# A small helical binder against gamma-glutamylcyclotransferase

A tyrosine in a loop of gamma-glutamylcyclotransferase, two positions from a lysine, met helices 2 and 3 of our 71-residue minibinder. The binder's C-terminal tail reached a separate stretch of the enzyme. Every structure and binding effect here came from a model's predictions, and none was observed in an experiment.

Target: MPSQIGNNVLKCLVFTFAVNACVASDVSTSSEISRNMSAKTMYFAFGSNLLTSRMHVMNPTAVRAGIGKLQDYQLDFVSYSKVWQGFAATVVPKEGSHVWGALWEIPTENIPELDKQEGVQANIYYPITVDVQMPDGKTIQARCYRQVGEVLEVNLQNLPDQRKPTPAYLNTMIEGAVESGLPTDYIEYMKKIPHNGSTVKPNLNFVYPKV

Starting binder: MLTEEQKEEIERIVEEGKRQGKSVQEIYNAVVDELINVLSADQIVEALDVVDGLLSDEELEEYEALIFGSP

Structure prediction before any mutation:
Amino acid sequence: MPSQIGNNVLKCLVFTFAVNACVASDVSTSSEISRNMSAKTMYFAFGSNLLTSRMHVMNPTAVRAGIGKLQDYQLDFVSYSKVWQGFAATVVPKEGSHVWGALWEIPTENIPELDKQEGVQANIYYPITVDVQMPDGKTIQARCYRQVGEVLEVNLQNLPDQRKPTPAYLNTMIEGAVESGLPTDYIEYMKKIPHNGSTVKPNLNFVYPKV
Amino acid sequence: MLTEEQKEEIERIVEEGKRQGKSVQEIYNAVVDELINVLSADQIVEALDVVDGLLSDEELEEYEALIFGSP
């Protein structure tokens, strides 16, 4: 400890003697707590959370951190969403396929709220960690959500009418893809996903009635 | 519009799901999976409204607190 203090004093001297104020004050302890509370988790979004206005409902502090490609996965529509009143997006393993998405930087202390938004406690989605390729060639790890349950991969062009996403949901995904700046050919692929033509409105603003 | 037979089928699925300890979402999935090939999108919405009527207020409130969005 004294020899470590000697090194710290040298760092303090190099740090303009202000290091003593840093060491002598609870500011450094508060800064460590703040840094820990400000730790970040990367989140990969491929559905409605491509759109900032959806992402910020439960996670208003989420910050865009670019886009990326999830290799060897494919978009699918597997489980019904009460929010969208239609089938919602997931990703399923599919060799040779890929999914483009937005990367969001989430304060790690806010991951419980993201899990809540994704219905993890209700067994709607569950988190996985995936490798995401960014356009600059970097690969990063990101939190991603898959629907609970195993369902047979479906050729999206041959989805049964009842499994197709609603126009409202699909339009939200496409708006988010445009806002996120996903590749143009991927956005055109998304526009070709068939929808069921339903005019049922989504329940986007759940408010618990005070009864 | 759902038939009485369809409503009875939904009730059976819900009761079996509750007996098996399934979550509300798992019960919705079970109803949708059973009826997906015979109901329109609008009829699926009606079917899940029937499920909601078979849940307690506490079950429904807890579920709705947990389903704010999707990815």

That tyrosine was the target's Tyr80, and the lysine was Lys82. A script chose the binder mutations, and each variant was compared with the parent, the best design up to that point.

## Helix 2, helix 4 and the tail

We began with Y28L, which the calculation disfavored. The binder's Tyr28, in helix 2, had rested against target Lys82, and with leucine there was no reliable docked structure. A flat ring may support lysine's long hydrocarbon stem better than a short, branched chain.

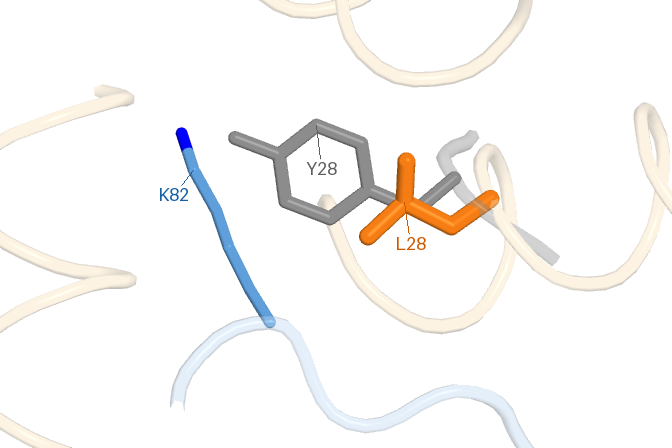
Y28L beside target Lys82, with the old side chain gray, the new one orange and target residues blue. The close-ups each come from a single predicted structure, whose polar contacts are dashed; the text counts only contacts that most of the models share.

With E64R/L66H, in helix 4, predicted affinity rose, and this variant became the parent. The binder's Glu64 had only grazed target Phe206, whereas arginine lay against it. His66 kept leucine's contact with target Ala122 and added packing and a hydrogen bond with Gln121. The tail's hydrogen bonds also rearranged. Arginine suits aromatic neighbors and histidine suits amides, but neither mutation was tested alone.

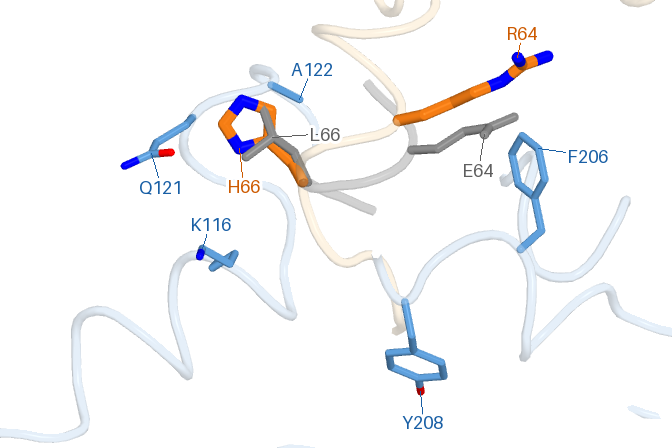
E64R/L66H near target Gln121, Ala122 and Phe206.

Y28W/G69M was strongly disfavored by the calculation. The binder's Trp28 still touched target Lys82. In the tail, Met69 reached target Arg54 but lacked glycine's backbone hydrogen bond to Gln117. The tail may need glycine's flexibility, although the bulkier ring at 28 could also have been responsible.

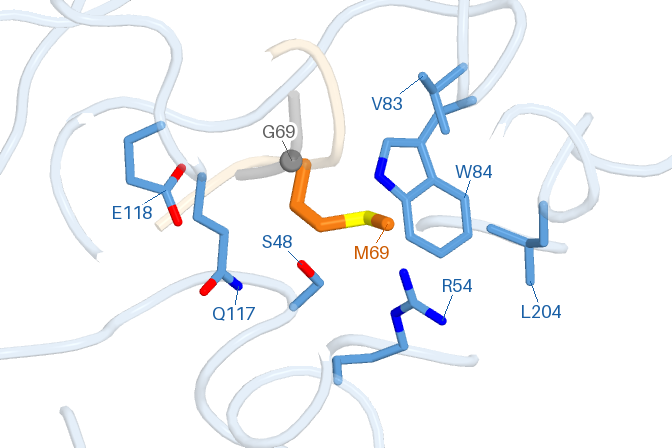
G69M among target Arg54, Gln117 and Glu118.

## Around target Phe87 and Gln162

E26N/L39F left predicted affinity about level. The binder's position 26, in helix 2, gave up a marginal contact with target Asn123, and loop position 39 lost its backbone hydrogen bond to Gln162. Neither new residue engaged the target steadily, which suggests these contacts mattered little.

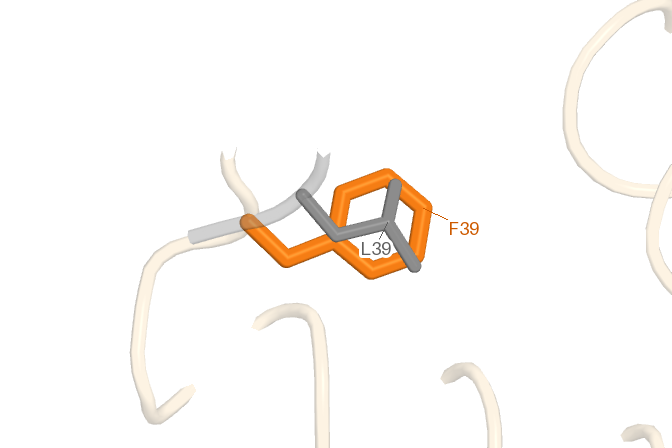
L39F, with no target residue near enough to draw.

The calculation was similarly indifferent to E26K/I67L. The binder's Lys26 merely brushed target Val148. In the tail, Leu67 kept isoleucine's contact with target Tyr208, reached Met58 and formed backbone hydrogen bonds with Lys116 and Gln117. Hydrogen bonds from binder Leu39 and His66 disappeared, perhaps offsetting those gains.

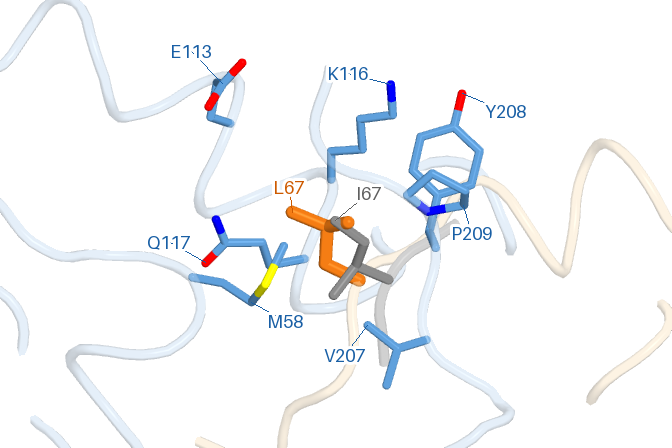
I67L near target Met58, Lys116, Gln117 and Tyr208.

Predicted affinity fell sharply with V32M. The binder's Val32, in helix 2, had sat against target Phe87; methionine touched both Phe87 and Tyr80. Far away, binder His66 stopped packing against target Gln121, and Pro71 lost its hydrogen bond to Tyr43. A longer side chain in this spot may have displaced the whole binder.

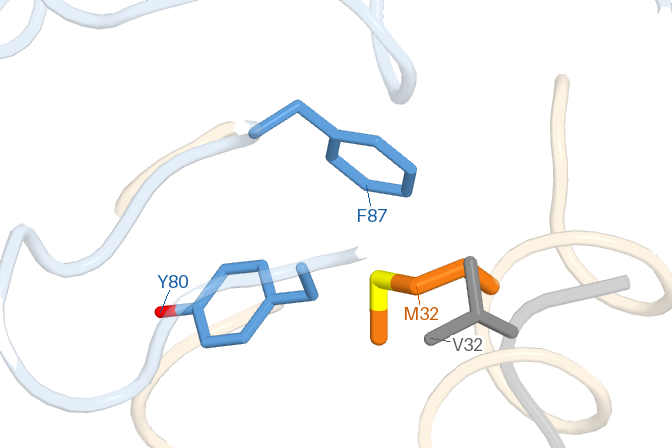
V32M beside target Tyr80 and Phe87.

I44V/D52A, in helix 3, brought a large fall in predicted affinity, and the model could not place the variant with confidence. The binder's Ile44 had touched target Tyr80 and Gln162, while Asp52 had formed a salt bridge with Lys82. One mutation trimmed a hydrophobic contact and the other removed a charge partner, so either could have mattered.

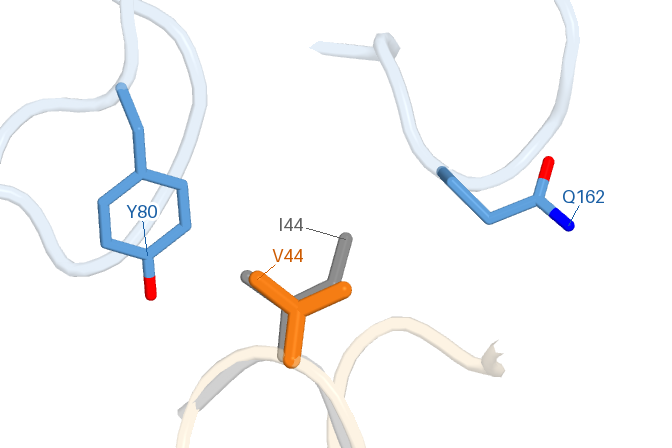
I44V laid onto the earlier design's pose, beside target Tyr80 and Gln162.

I36G was favored by the calculation and became the parent. The binder's Ile36, in the loop after helix 2, had leaned on target Phe87, Gln162 and Arg163; glycine only skimmed Gln162. Binder Val32 now reached Gln162, and the backbone of Asp33 hydrogen-bonded to it as the bonds from positions 36 and 39 vanished. Removing bulk may have let helix 2 settle more comfortably.

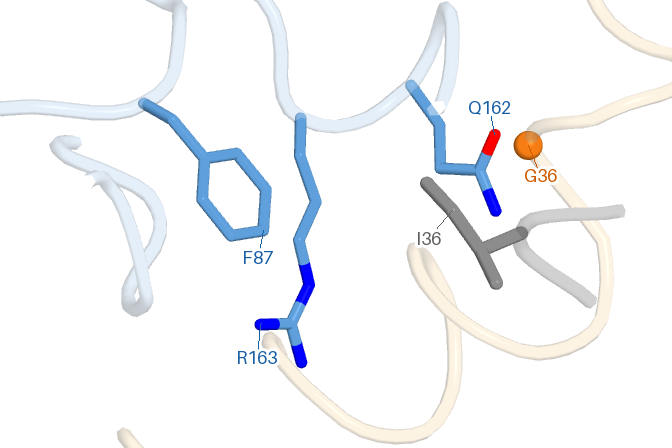
I36G near target Phe87, Gln162 and Arg163.

## The tail and its helical supports

D33I/F68L made no appreciable difference to predicted affinity. In helix 2, the binder's Asp33 had paired with target Arg163 but also lay near the like-charged Glu150. Isoleucine exchanged both interactions for nonpolar contact with Phe87 and Arg163, plausibly an even trade. In the tail, Leu68 touched target Met58 and Gln117, where phenylalanine had touched Gln117 and Tyr208.

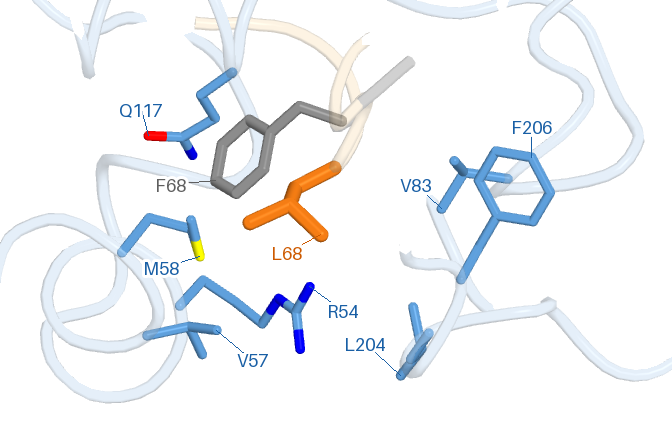
F68L near target Arg54, Val57, Met58 and Gln117.

F68L alone was also neutral in the calculation. The binder's leucine retained target Gln117 and Tyr208 and added Met58 and Val207. This largely hydrophobic patch apparently did not require a ring.

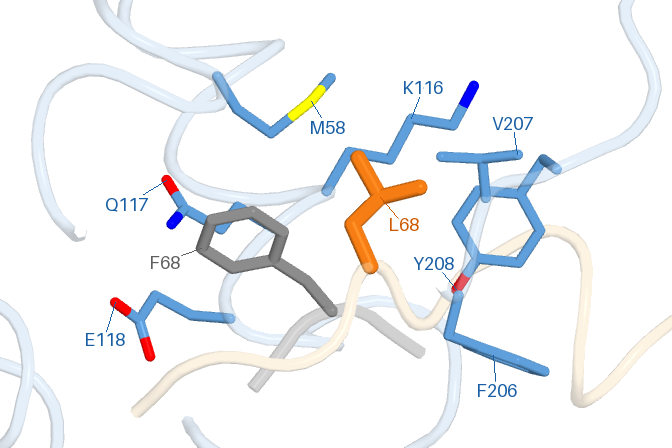
F68L among target Met58, Gln117, Val207 and Tyr208.

For Q25M/V32R, in helix 2, predicted affinity fell steeply, and no trustworthy complex emerged. The binder's Gln25 had hydrogen-bonded to target Ser79 and the Tyr80 backbone, which methionine's side chain cannot replicate. Arginine brought length and charge to where Val32 had met target Tyr80, Phe87 and Gln162. The earlier methionine result casts suspicion on position 32 without clearing position 25.

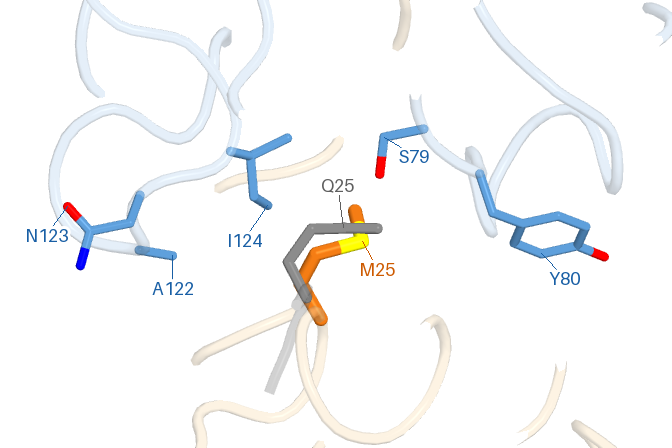
Q25M beside target Ser79, Tyr80 and Ile124.

I67V/P71I, both in the tail, held predicted affinity steady. The binder's position 67 moved from target Val207 to Ile124. Ile71 kept proline's contacts with target Glu118 and Tyr125 but lost Tyr43, Phe46 and Tyr145, and its backbone found new partners in Ser48 and Tyr169. The tip seemed able to sit in more than one way.

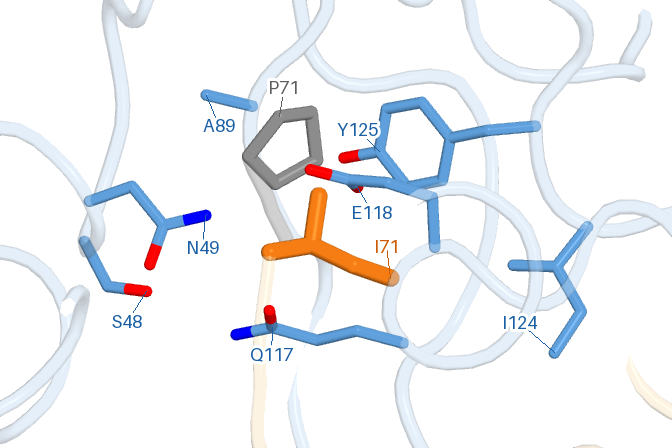
P71I near target Ser48, Glu118 and Tyr125.

## Helix 3 and the Tyr80 loop

The calculation neither favored nor disfavored L48I/F68M. In helix 3, the binder's Ile48 kept leucine's contact with target Tyr80 and added Lys82. Met68 preserved target Gln117 and Tyr208, gaining Met58 and a backbone hydrogen bond to Gln117. Both swaps conserved hydrophobic character, which probably explains the tolerance.

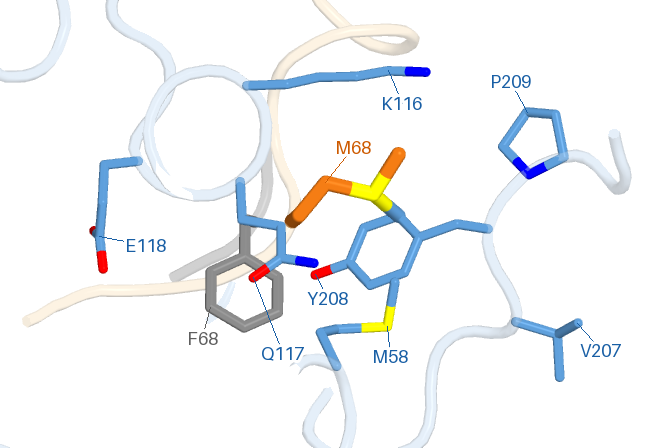
F68M among target Met58, Gln117 and Tyr208.

Predicted affinity rose with L48M/L54V, giving a new parent. The binder's Met48 lay against target Tyr80, as leucine had, and position 54 made no lasting contact before or after. Earlier in helix 3, Ala41 now touched target Asn196 and Asp42 hydrogen-bonded to Ser198, while Asp33 in helix 2 lost its backbone bond to Gln162. Helix 3 may have shifted, but the contacts do not reveal which mutation helped.

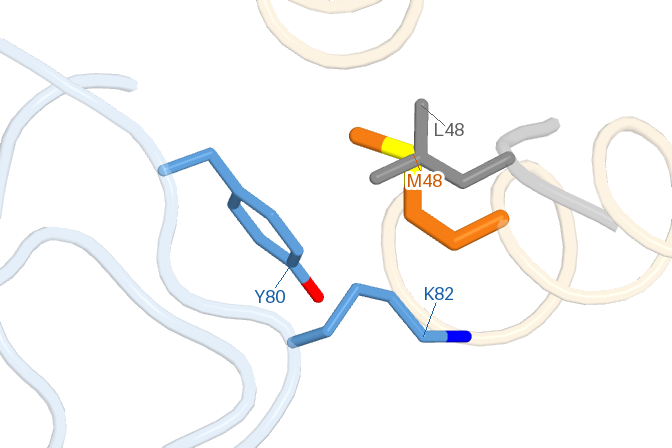
L48M beside target Tyr80 and Lys82.

M48E was heavily disfavored by the calculation. The binder's glutamate still touched target Tyr80, added a hydrogen bond to it and reached Lys82, yet helix 3 lost its contacts with target Asn196 and Ser198. Stripping water from a carboxylate beside the ring probably cost more than the hydrogen bond returned.

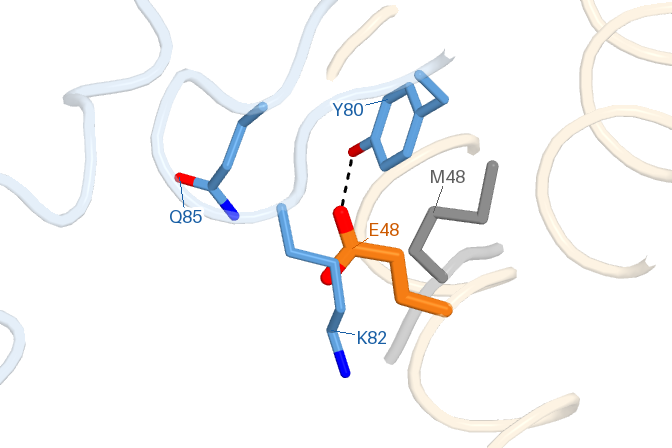
M48E near target Tyr80, Lys82 and Gln85.

Y28M/F68L lowered predicted affinity. The binder's Met28 touched target Tyr80 as well as Lys82, while Leu68 lost phenylalanine's contacts with Arg54, Val57 and Val207. The binder also lost its hydrogen bonds from Gln25 to target Ser79 and from Asp42 to Ser198, and its contact with Asn196. Since F68L had been neutral in an earlier parent, position 28 was the likelier cause.

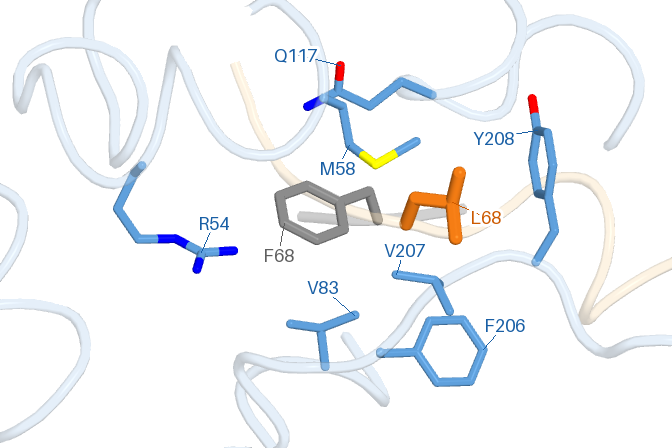
F68L near target Arg54, Met58, Gln117 and Val207.

With L35M, predicted affinity stayed essentially unchanged. Neither side chain at this helix 2 position of the binder made steady contact with the target, so there was probably little to gain or lose.

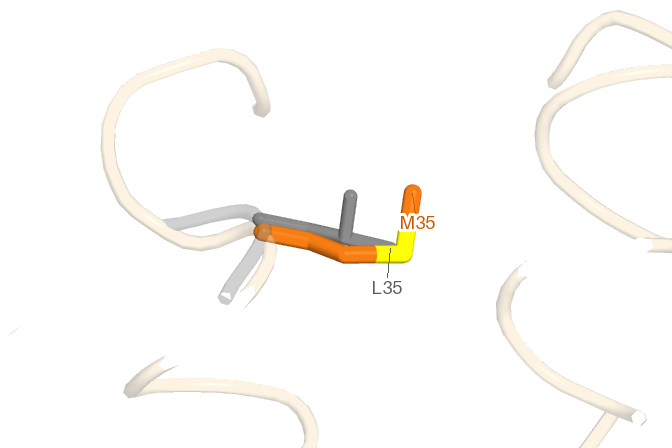
L35M, with no target residue close enough to show.

## What the site asks of a binder

The best design carried I36G/L48M/L54V/E64R/L66H. The calculation favored it strongly over the start and modelled its interface with confidence.

Final binder: MLTEEQKEEIERIVEEGKRQGKSVQEIYNAVVDELGNVLSADQIVEAMDVVDGVLSDEELEEYRAHIFGSP

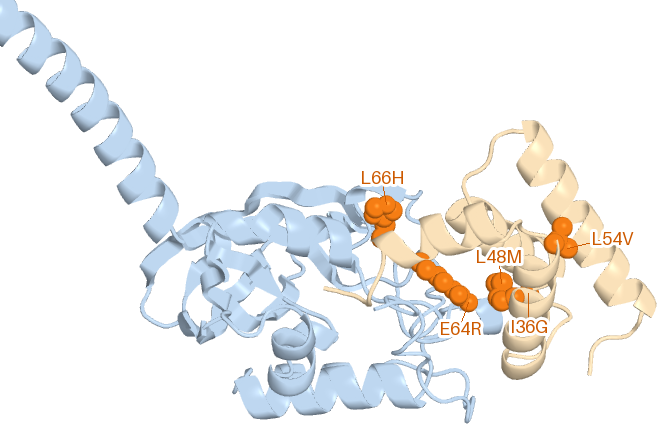
The final complex, with the target pale blue, the binder pale orange and side chains that differ from the start as orange spheres.

The predictions favored surrounding target Tyr80 with nonpolar binder residues: a compact valine at 32, isoleucine at 44 and methionine or a similar chain at 48. They favored keeping binder Tyr28 and Asp52 against target Lys82, and Gln25 bonded to Ser79, although Asp52, Ile44 and Gln25 were only changed in pairs with other mutations.

Beside target Gln162, the calculation preferred glycine to isoleucine at binder position 36. In helix 4, it favored Arg64 together with His66, facing target Phe206 and Gln121. The binder's tail accepted several hydrophobic residues at 67, 68 and 71, while Gly69 seemed safest left alone.

The predictions argued against long side chains at binder position 32, a negative charge at 48 and, less directly, any replacement of Tyr28. Extra contacts were a poor guide, since both V32M and M48E added some locally while predicted affinity fell sharply.